Nanobody mutations against a Streptomyces 2OG-Fe dioxygenase family protein

The surface covered by this nanobody (VHH) is a patch of short strand segments and neighbouring loops, where charged and small polar side chains lie among prolines and an exposed leucine. It belongs to a 2OG-Fe dioxygenase family protein from Streptomyces, and the sequence used here may be just one domain of that protein. All structures and effects on binding come from a prediction model, so they are plausible estimates and not measurements.

Target sequence: MPSAEVWACLPFRVLASAGQDGQATPEGRHRDGVTLVSSLLIGRENVTGGESSVYDMAGAPVLTTTLSEPGSLLLGDDRHTLHEVSPIRPLDPAQGTRRDVLVTTLLPR

Starting nanobody, 115 residues: QVQLQESGGGLVQAGGSLRLSCAASGSAVSRYVTTWYRQAPGKQREWVATMDENGRIAYASSVEGRFTLSRDNAKNTVYLQMNSLKPEDTAVYYCNLEYYYDSYWGQGTQVTVSS

Predicted complex (target, then binder):
């Protein structure tokens, strides 16, 4: 184990349905308070939205992208950027919606 | 400001075809999730079809195989091609664009299918 590092790896599942948005970042634009943050898309089913937006500390857009293929990875410098994810909504409102992401955070020394 | 103009509705005999247009100004239509709804008098608004920003499409079962969504980014317009029209398709058709918490609607275009 790296004795000077703090890291976590957590799966997040966001669900949505017609009229009930899924919110991966309910706090909106934020930082996690670590050094590095990564988001690995595990999968998504019947999803619109879920666009990742990354901003510099002055609020200027740095990157906007939607993780769409399983295995896609977004790695962020959490000390110098802010990020958010747009609402998750169904493509077909008669069916359920899910987005699964593995989030890893790291505070290396 | 995003503005929408729906067009292409009209009166058509059963079995006929119409192409509805949803023309956007003020922002690129491809940025938005586009949804068509319809509402017949005295009924609740019914979902018809959705195209996401990546071009993935879903249709209501009542129209699948007969209706086709497409997008022309150069004209900033989404189209709903409606074939094999039935009297049950008679309604006001509405186009909706959504991005984040922004939602924009047109005024609707009437489609009337006579038997």
């Amino acid at each position: 184990m790296p004795s000077a590092e703090v890291w976590a790896c957590l799966p997040f599942r966001v669900l949505a349905s017609a009229g009930q948005d899924g919110q991966a970042t309910p706090e909106g634009r934020h930082r996690d308070g670590v050094t590095l943050v990564s988001s690995l898309l595990i999968g998504r089913e019947n999803v619109t939205g879920g666009e990742s937006s990354v901003y510099d500390m002055a609020g200027a857009p740095v990157l906007t992208t939607t993780l769409s293929e399983p295995g896609s990875l977004l790695l962020g410098d959490d000390r110098h950027t802010l990020h958010e994810v747009s609402p998750i909504r169904p493509l077909d409102p008669a069916q359920g919606t899910r987005r699964d992401v593995l989030v890893t955070t790291l505070l290396p020394r | 400001q995003v503005q929408l103009q729906e067009s292409g509705g009209g009166l058509v005999q059963a079995g006929g075809s119409l192409r509805l247009s949803c023309a956007a100004s003020g922002s690129a239509v491809s940025r938005y999730v586009t949804t068509w709804y319809r509402q017949a008098p005295g009924k609740q608004r019914e979902w018809v079809a959705t195209m996401d920003e990546n071009g993935r499409i879903a249709y209501a079962s009542s129209v699948e195989g007969r209706f086709t969504l497409s997008r022309d980014n150069a004209k900033n317009t989404v189209y709903l091609q409606m074939n094999s029209l039935k009297p049950e398709d008679t309604a006001v058709y509405y186009c909706n664009l959504e991005y984040y918490y922004d939602s924009y609607w047109g005024q609707g275009t009437q489609v009337t299918v006579s038997s």

Positions are numbered sequentially along each chain, with no antibody numbering scheme. In the starting model, the binder's CDR3 lies over the target's strands and nearby loops. Binder E98 forms a salt bridge with target R89, Y99 hydrogen bonds to target E51, and Y101 reaches target Q23 and P87. Between them, Y100 lies across target S53, E84, S86 and P87. Elsewhere, binder V33 and D52 rest on target T48, while W47, T50 and A58 cover the target loop from L91 to P93.

Every mutation is made in the binder. Each trial is built on the best design so far, called the reference, and is compared with it. The starting nanobody is the first reference.

Trial 1. Y100I ranks far worse. In the reference, this CDR3 tyrosine hydrogen bonds to target S53, lays its ring against target E84, S86 and P87, and makes a backbone hydrogen bond to target R89. With isoleucine, the model cannot place the binder with confidence, so there are no new contacts to inspect. Isoleucine has neither a flat face nor a hydroxyl, and it branches right beside the backbone. That shape and its purely nonpolar character may both be awkward on this fairly polar patch. Y100 stays.

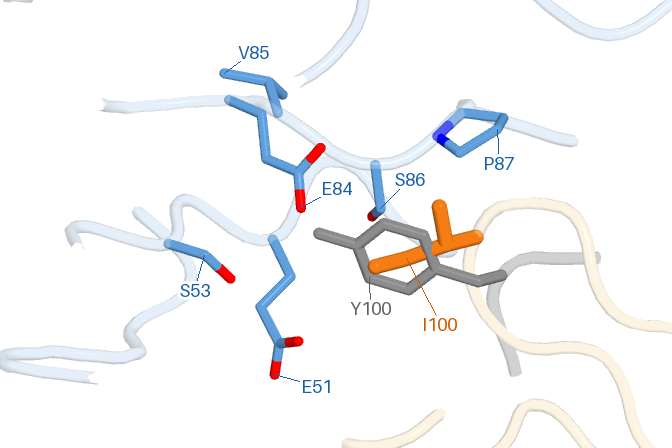
Y100I near target E51, S53, E84, S86 and P87, with the old side chain in gray, the new one in orange and target residues in blue. Throughout, dashed lines are the polar contacts of just the one model drawn; the discussion ignores those that don't recur across predictions.

Trial 2. A58R+Y100N is much less likely to bind, by the model. Again no reliable pose emerges. The small A58 of CDR2 normally sits against target L91 and D92, where a long arginine may not fit, even with an acidic residue nearby. Asparagine at 100 can form hydrogen bonds but cannot cover the area of a tyrosine ring. Either mutation could be responsible, and both are dropped.

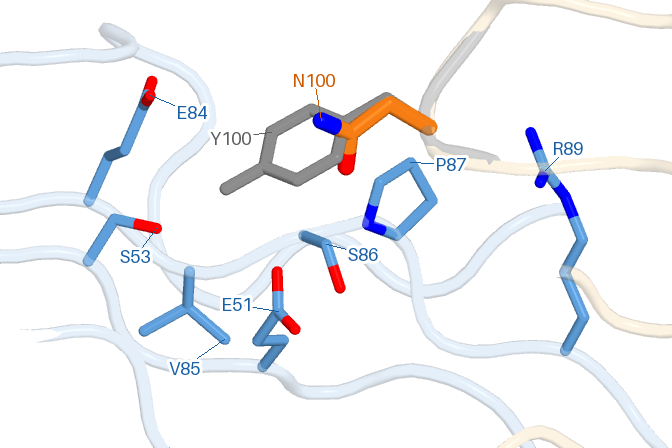
Y100N, with the variant laid onto the earlier design's pose, near target S53, E84, S86, P87 and R89.

Trial 3. R56K ranks better. The arginine in CDR2 sits close to target R44, putting positive charge next to positive charge. The lysine no longer shows that close approach and instead rests against target L91. Since the charge itself is unchanged, the gain probably comes from where the slimmer side chain can place it, with the lysine's hydrocarbon stem suiting the leucine. This design becomes the reference.

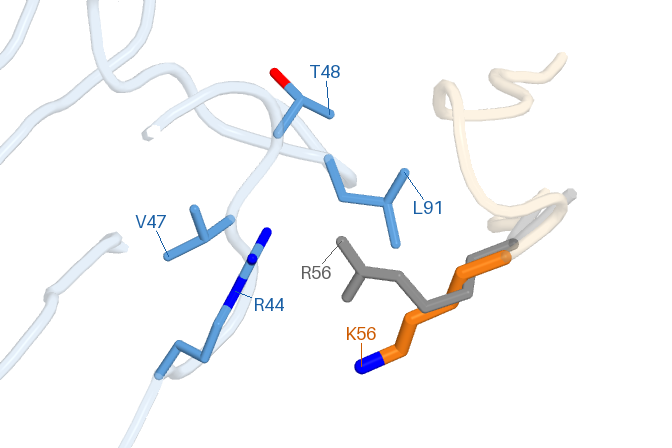
R56K with target R44, V47, T48 and L91.

Trial 4. With R31K+N54L, the model rates binding as more likely. Position 31 in CDR1 has no persistent contact with the target as either arginine or lysine. In CDR2, N54 only grazes target S68, whereas L54 settles against target T66, whose methyl group offers a small nonpolar surface. Binder K56 loses its contact with target L91, yet the design still improves. The leucine is the more visible explanation, although the pair is not separated. Both mutations join K56 in the reference.

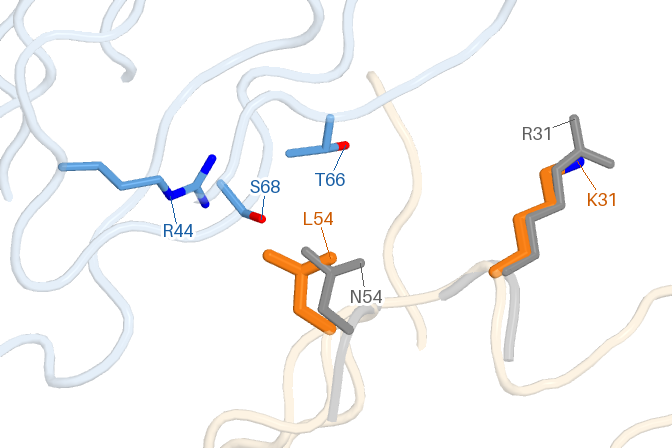
R31K+N54L with target R44, T66 and S68.

Trial 5. Y99Q+Y101F falls far below the reference in rank. Y99 both hydrogen bonds to target E51 and lies against it, while glutamine finds no lasting partner. F101 keeps the ring contact with target P87 but lacks the hydroxyl to bond with target Q23. Between them, the unchanged Y100 loses its packing against target E84. The CDR3 tyrosines seem to support one another, though the loss cannot be divided between the two mutations. Neither is kept.

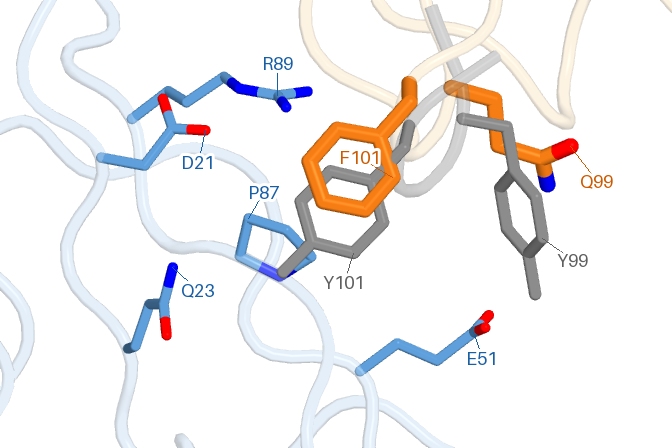
Y99Q+Y101F with target D21, Q23, E51, P87 and R89.

Trial 6. I57T ranks about level with the reference. This CDR2 position only brushes target L91, with isoleucine or with threonine. Both side chains branch at the beta carbon, and so little of either meets the target that the change in polarity apparently matters little. With nothing gained, I57 remains.

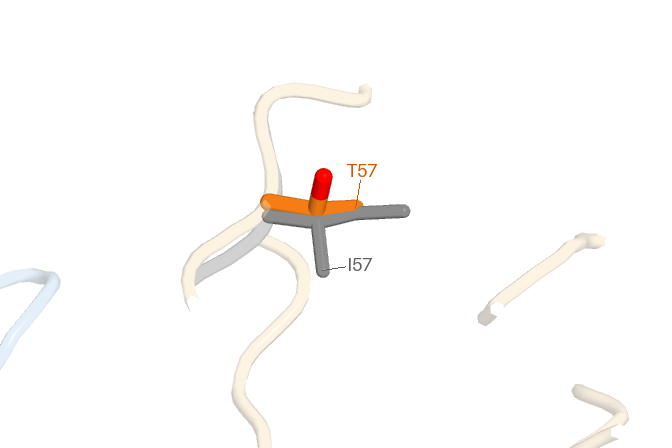
I57T, with no target residue close enough to be drawn.

Trial 7. For Y99F+Y101M, the ranking is far worse. F99 retains an aromatic ring, but it cannot hydrogen bond to target E51 and now hardly reaches that residue. M101 still lies against target P87, without the bond to target Q23. Both tyrosine hydroxyls are gone, and the remaining nonpolar contact does not make up for the change. This suggests that at least one hydroxyl matters, perhaps by holding its ring in place as well as by bonding. The reference keeps both tyrosines.

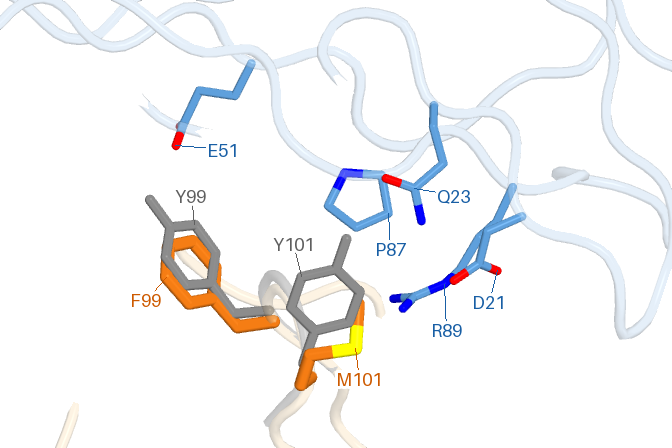
Y99F+Y101M with target D21, Q23, E51, P87 and R89.

Trial 8. The model finds L54S+A58H far less likely to bind. The short S54 gives up the leucine's contact with target T66. H58 still meets target L91 but no longer target D92, which the alanine also covers. The effects spread across the interface: binder W47 gains contact with target L91 and Y100 gains a hydrogen bond to target E84, while binder D52 leaves target T48 and Y99 stops packing against target E51. The larger histidine may be shifting the whole binder, and the new contacts evidently do not repay the losses. Both mutations are set aside.

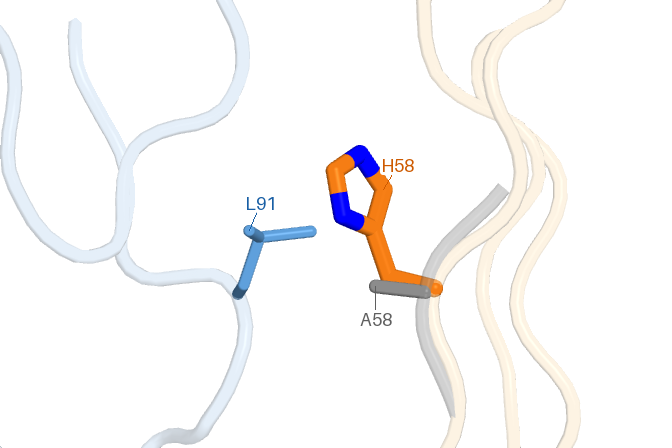
A58H beside target L91, with the old binder laid onto the new pose.

Trial 9. T50V ranks worse. Threonine and valine have almost the same shape, and both rest against target L91 from this CDR2 position. The variant even adds a contact between binder D52 and target L91, so the contacts do not explain the drop. The chemical difference is a hydroxyl replaced by a methyl, which suggests that a polar group is useful here even beside a leucine. T50 is retained.

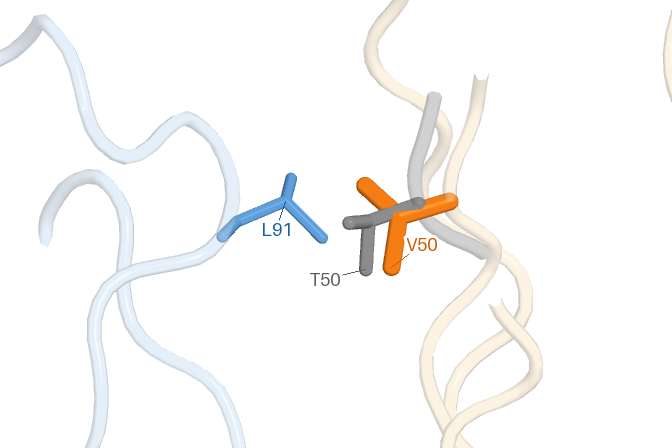
T50V beside target L91.

Trial 10. A58W leaves the design far less likely to bind, by the model. Alanine fits closely against target L91 and D92, but with tryptophan no dependable pose is found. This mutation stands alone, so it shows that enlarging position 58 can be enough to upset the predicted complex. Together with the arginine and histidine variants, it suggests that there is little spare room against this target loop. A58 stays.

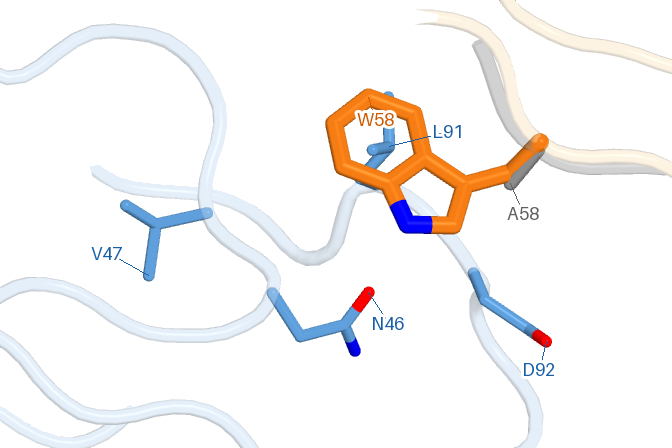
A58W, with the variant laid onto the earlier design's pose, near target N46, V47, L91 and D92.

Trial 11. V33A leaves the ranking essentially unchanged. The CDR1 valine packs against target T48, and the shorter alanine only just reaches it. Thinning this contact costs nothing evident, so it appears to contribute little on its own. The reference continues with V33.

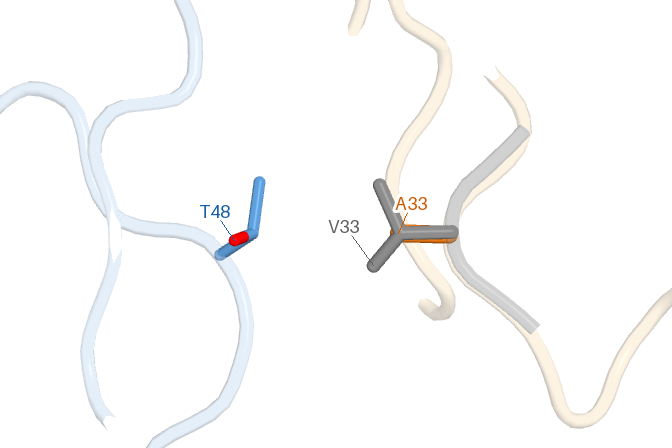
V33A beside target T48.

Trial 12. D52V ranks much worse. The CDR2 aspartate rests against target T48 without forming a salt bridge, so a nonpolar residue might seem a fair substitute. With valine, however, the model settles on no convincing pose. The branched side chain may crowd the site, or a polar group may be needed to maintain the turn in CDR2, a common job for aspartate. The mutation is discarded.

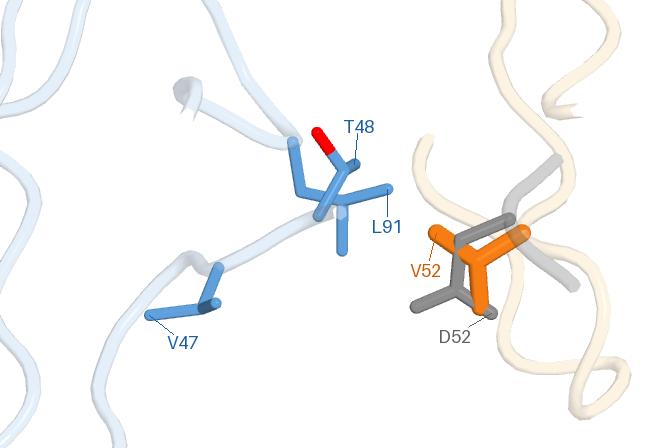
D52V with target V47, T48 and L91.

Trial 13. D52L is also far less likely to bind, by the model. The aspartate's contact with target T48 again gives way to an uncertain placement of the binder. Leucine branches one carbon farther out than valine and resembles aspartate in outline, so branching beside the backbone cannot be the whole problem. Loss of polarity is common to both variants and is the likelier cause. D52 remains in the reference.

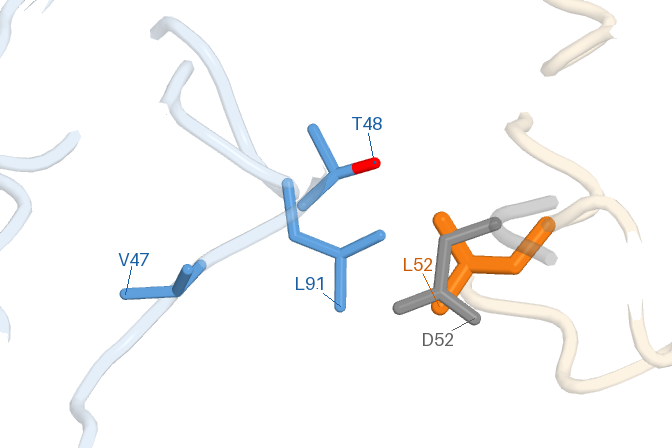
D52L with target V47, T48 and L91.

Trial 14. L54V+Y100S ranks below the reference. Valine, shorter than leucine, makes no sustained contact with target T66. S100 preserves the backbone hydrogen bond to target R89 but loses the tyrosine's side-chain contacts with target S53, E84, S86 and P87. The pose survives, and the penalty is smaller than for Y100I, although that trial used an earlier reference. The ring is therefore not strictly required for a pose, and a small polar residue may disturb this site less than a branched nonpolar one. Neither mutation is carried forward.

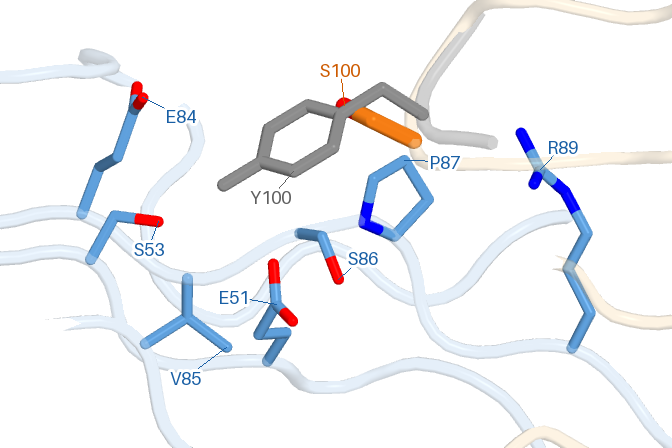
Y100S with target S53, E84, S86, P87 and R89.

Trial 15. Y99Q+Y101L drops far in the ranking. Q99 again fails to replace the tyrosine on target E51. L101 loses the hydrogen bond to target Q23 and, unlike phenylalanine or methionine, also loses hold of target P87. Every paired replacement of these tyrosines fares much worse, whether or not the proline contact survives, but none reveals which tyrosine matters more. Both stay.

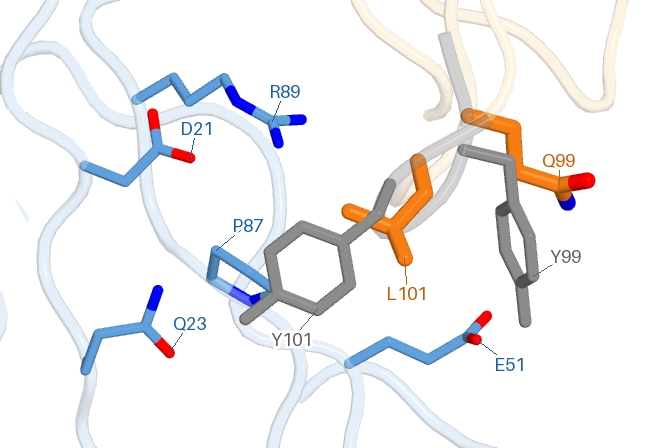
Y99Q+Y101L with target D21, Q23, E51, P87 and R89.

Trial 16. By the model, V33F makes binding much less likely. The phenylalanine keeps the valine's contact with target T48 and extends to target G49, but binder D52 loses its own contact with T48. The ring probably takes up space that CDR2 needs against this loop. Since alanine is tolerated, position 33 appears more sensitive to added bulk than to lost bulk. V33 is kept.

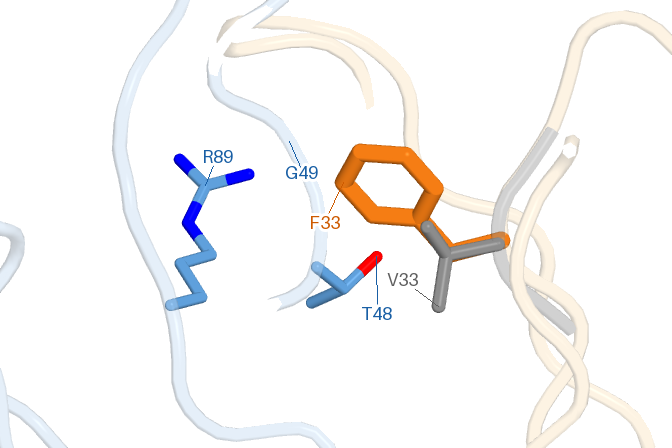
V33F with target T48, G49 and R89.

Trial 17. D52S+Y59F ranks better. Serine holds the aspartate's contact with target T48 using a smaller, uncharged side chain that is still polar. Y59 in CDR2 only skims target D92, and F59 has no regular contact with the target. Nearby, binder T50 gains a hydrogen bond to the backbone of target L91. Serine may let CDR2 sit more closely, which would fit the poor results with valine and leucine at 52, but the role of F59 cannot be separated out. Both mutations enter the reference.

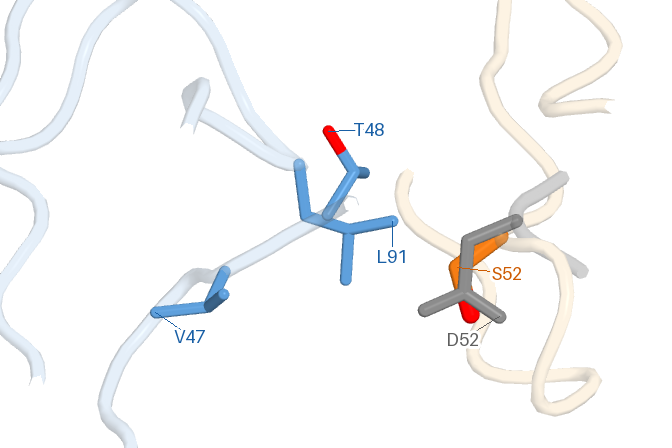
D52S with target V47, T48 and L91.

The design from trial 17 is the best overall. It carries R31K+D52S+N54L+R56K+Y59F, ranks far better than the starting nanobody, and has a confidently predicted interface.

Final nanobody: QVQLQESGGGLVQAGGSLRLSCAASGSAVSKYVTTWYRQAPGKQREWVATMSELGKIAFASSVEGRFTLSRDNAKNTVYLQMNSLKPEDTAVYYCNLEYYYDSYWGQGTQVTVSS

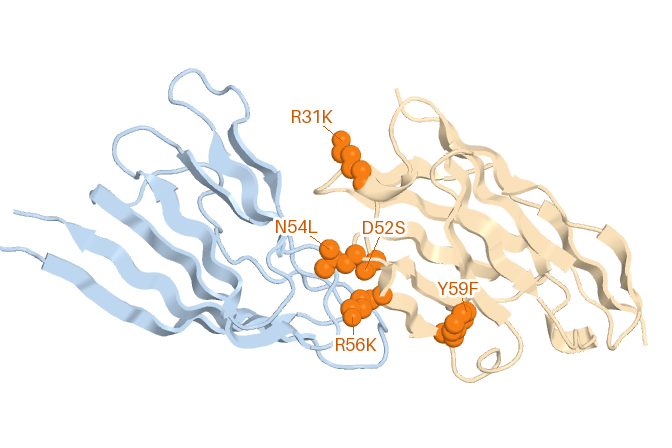
The whole final complex, with the target in pale blue, the binder in pale orange and the side chains that differ from the start as orange spheres.

On this target, the predictions favor keeping the binder's CDR3 run of E98, Y99, Y100 and Y101. The glutamate pairs with target R89, although it is never varied in these trials. Y99 and Y101 offer rings tipped with hydroxyls, bonding to target E51 and Q23, and Y101 also lies on target P87. In the final model Y100 covers target E84, S86 and P87 and bonds through its backbone to target R89, though its earlier bond to target S53 is absent. No replacement tried for these tyrosines yields a better design.

Against the target loops around T48 and L91, the predictions favor small side chains: valine or alanine at binder position 33, alanine at 58, and polar residues at 50 and 52. Binder T50 bonds to the backbone of target L91 and S52 rests on target T48. The unvaried W47 covers target D92 and P93, and the unvaried binder E53 bonds to the backbone of target G49.

Longer side chains suit binder positions 54 and 56. L54 reaches target T66 and S68, and it appears preferable to shorter residues, though it is only tested alongside other mutations. K56, again resting on target L91 in the final model, is favored over an arginine close to target R44. Binder positions 31, 57 and 59 have little direct hold on the target. The changes the model disfavors are added bulk at 33 or 58, nonpolar residues at 50 or 52, and removal of the CDR3 tyrosines.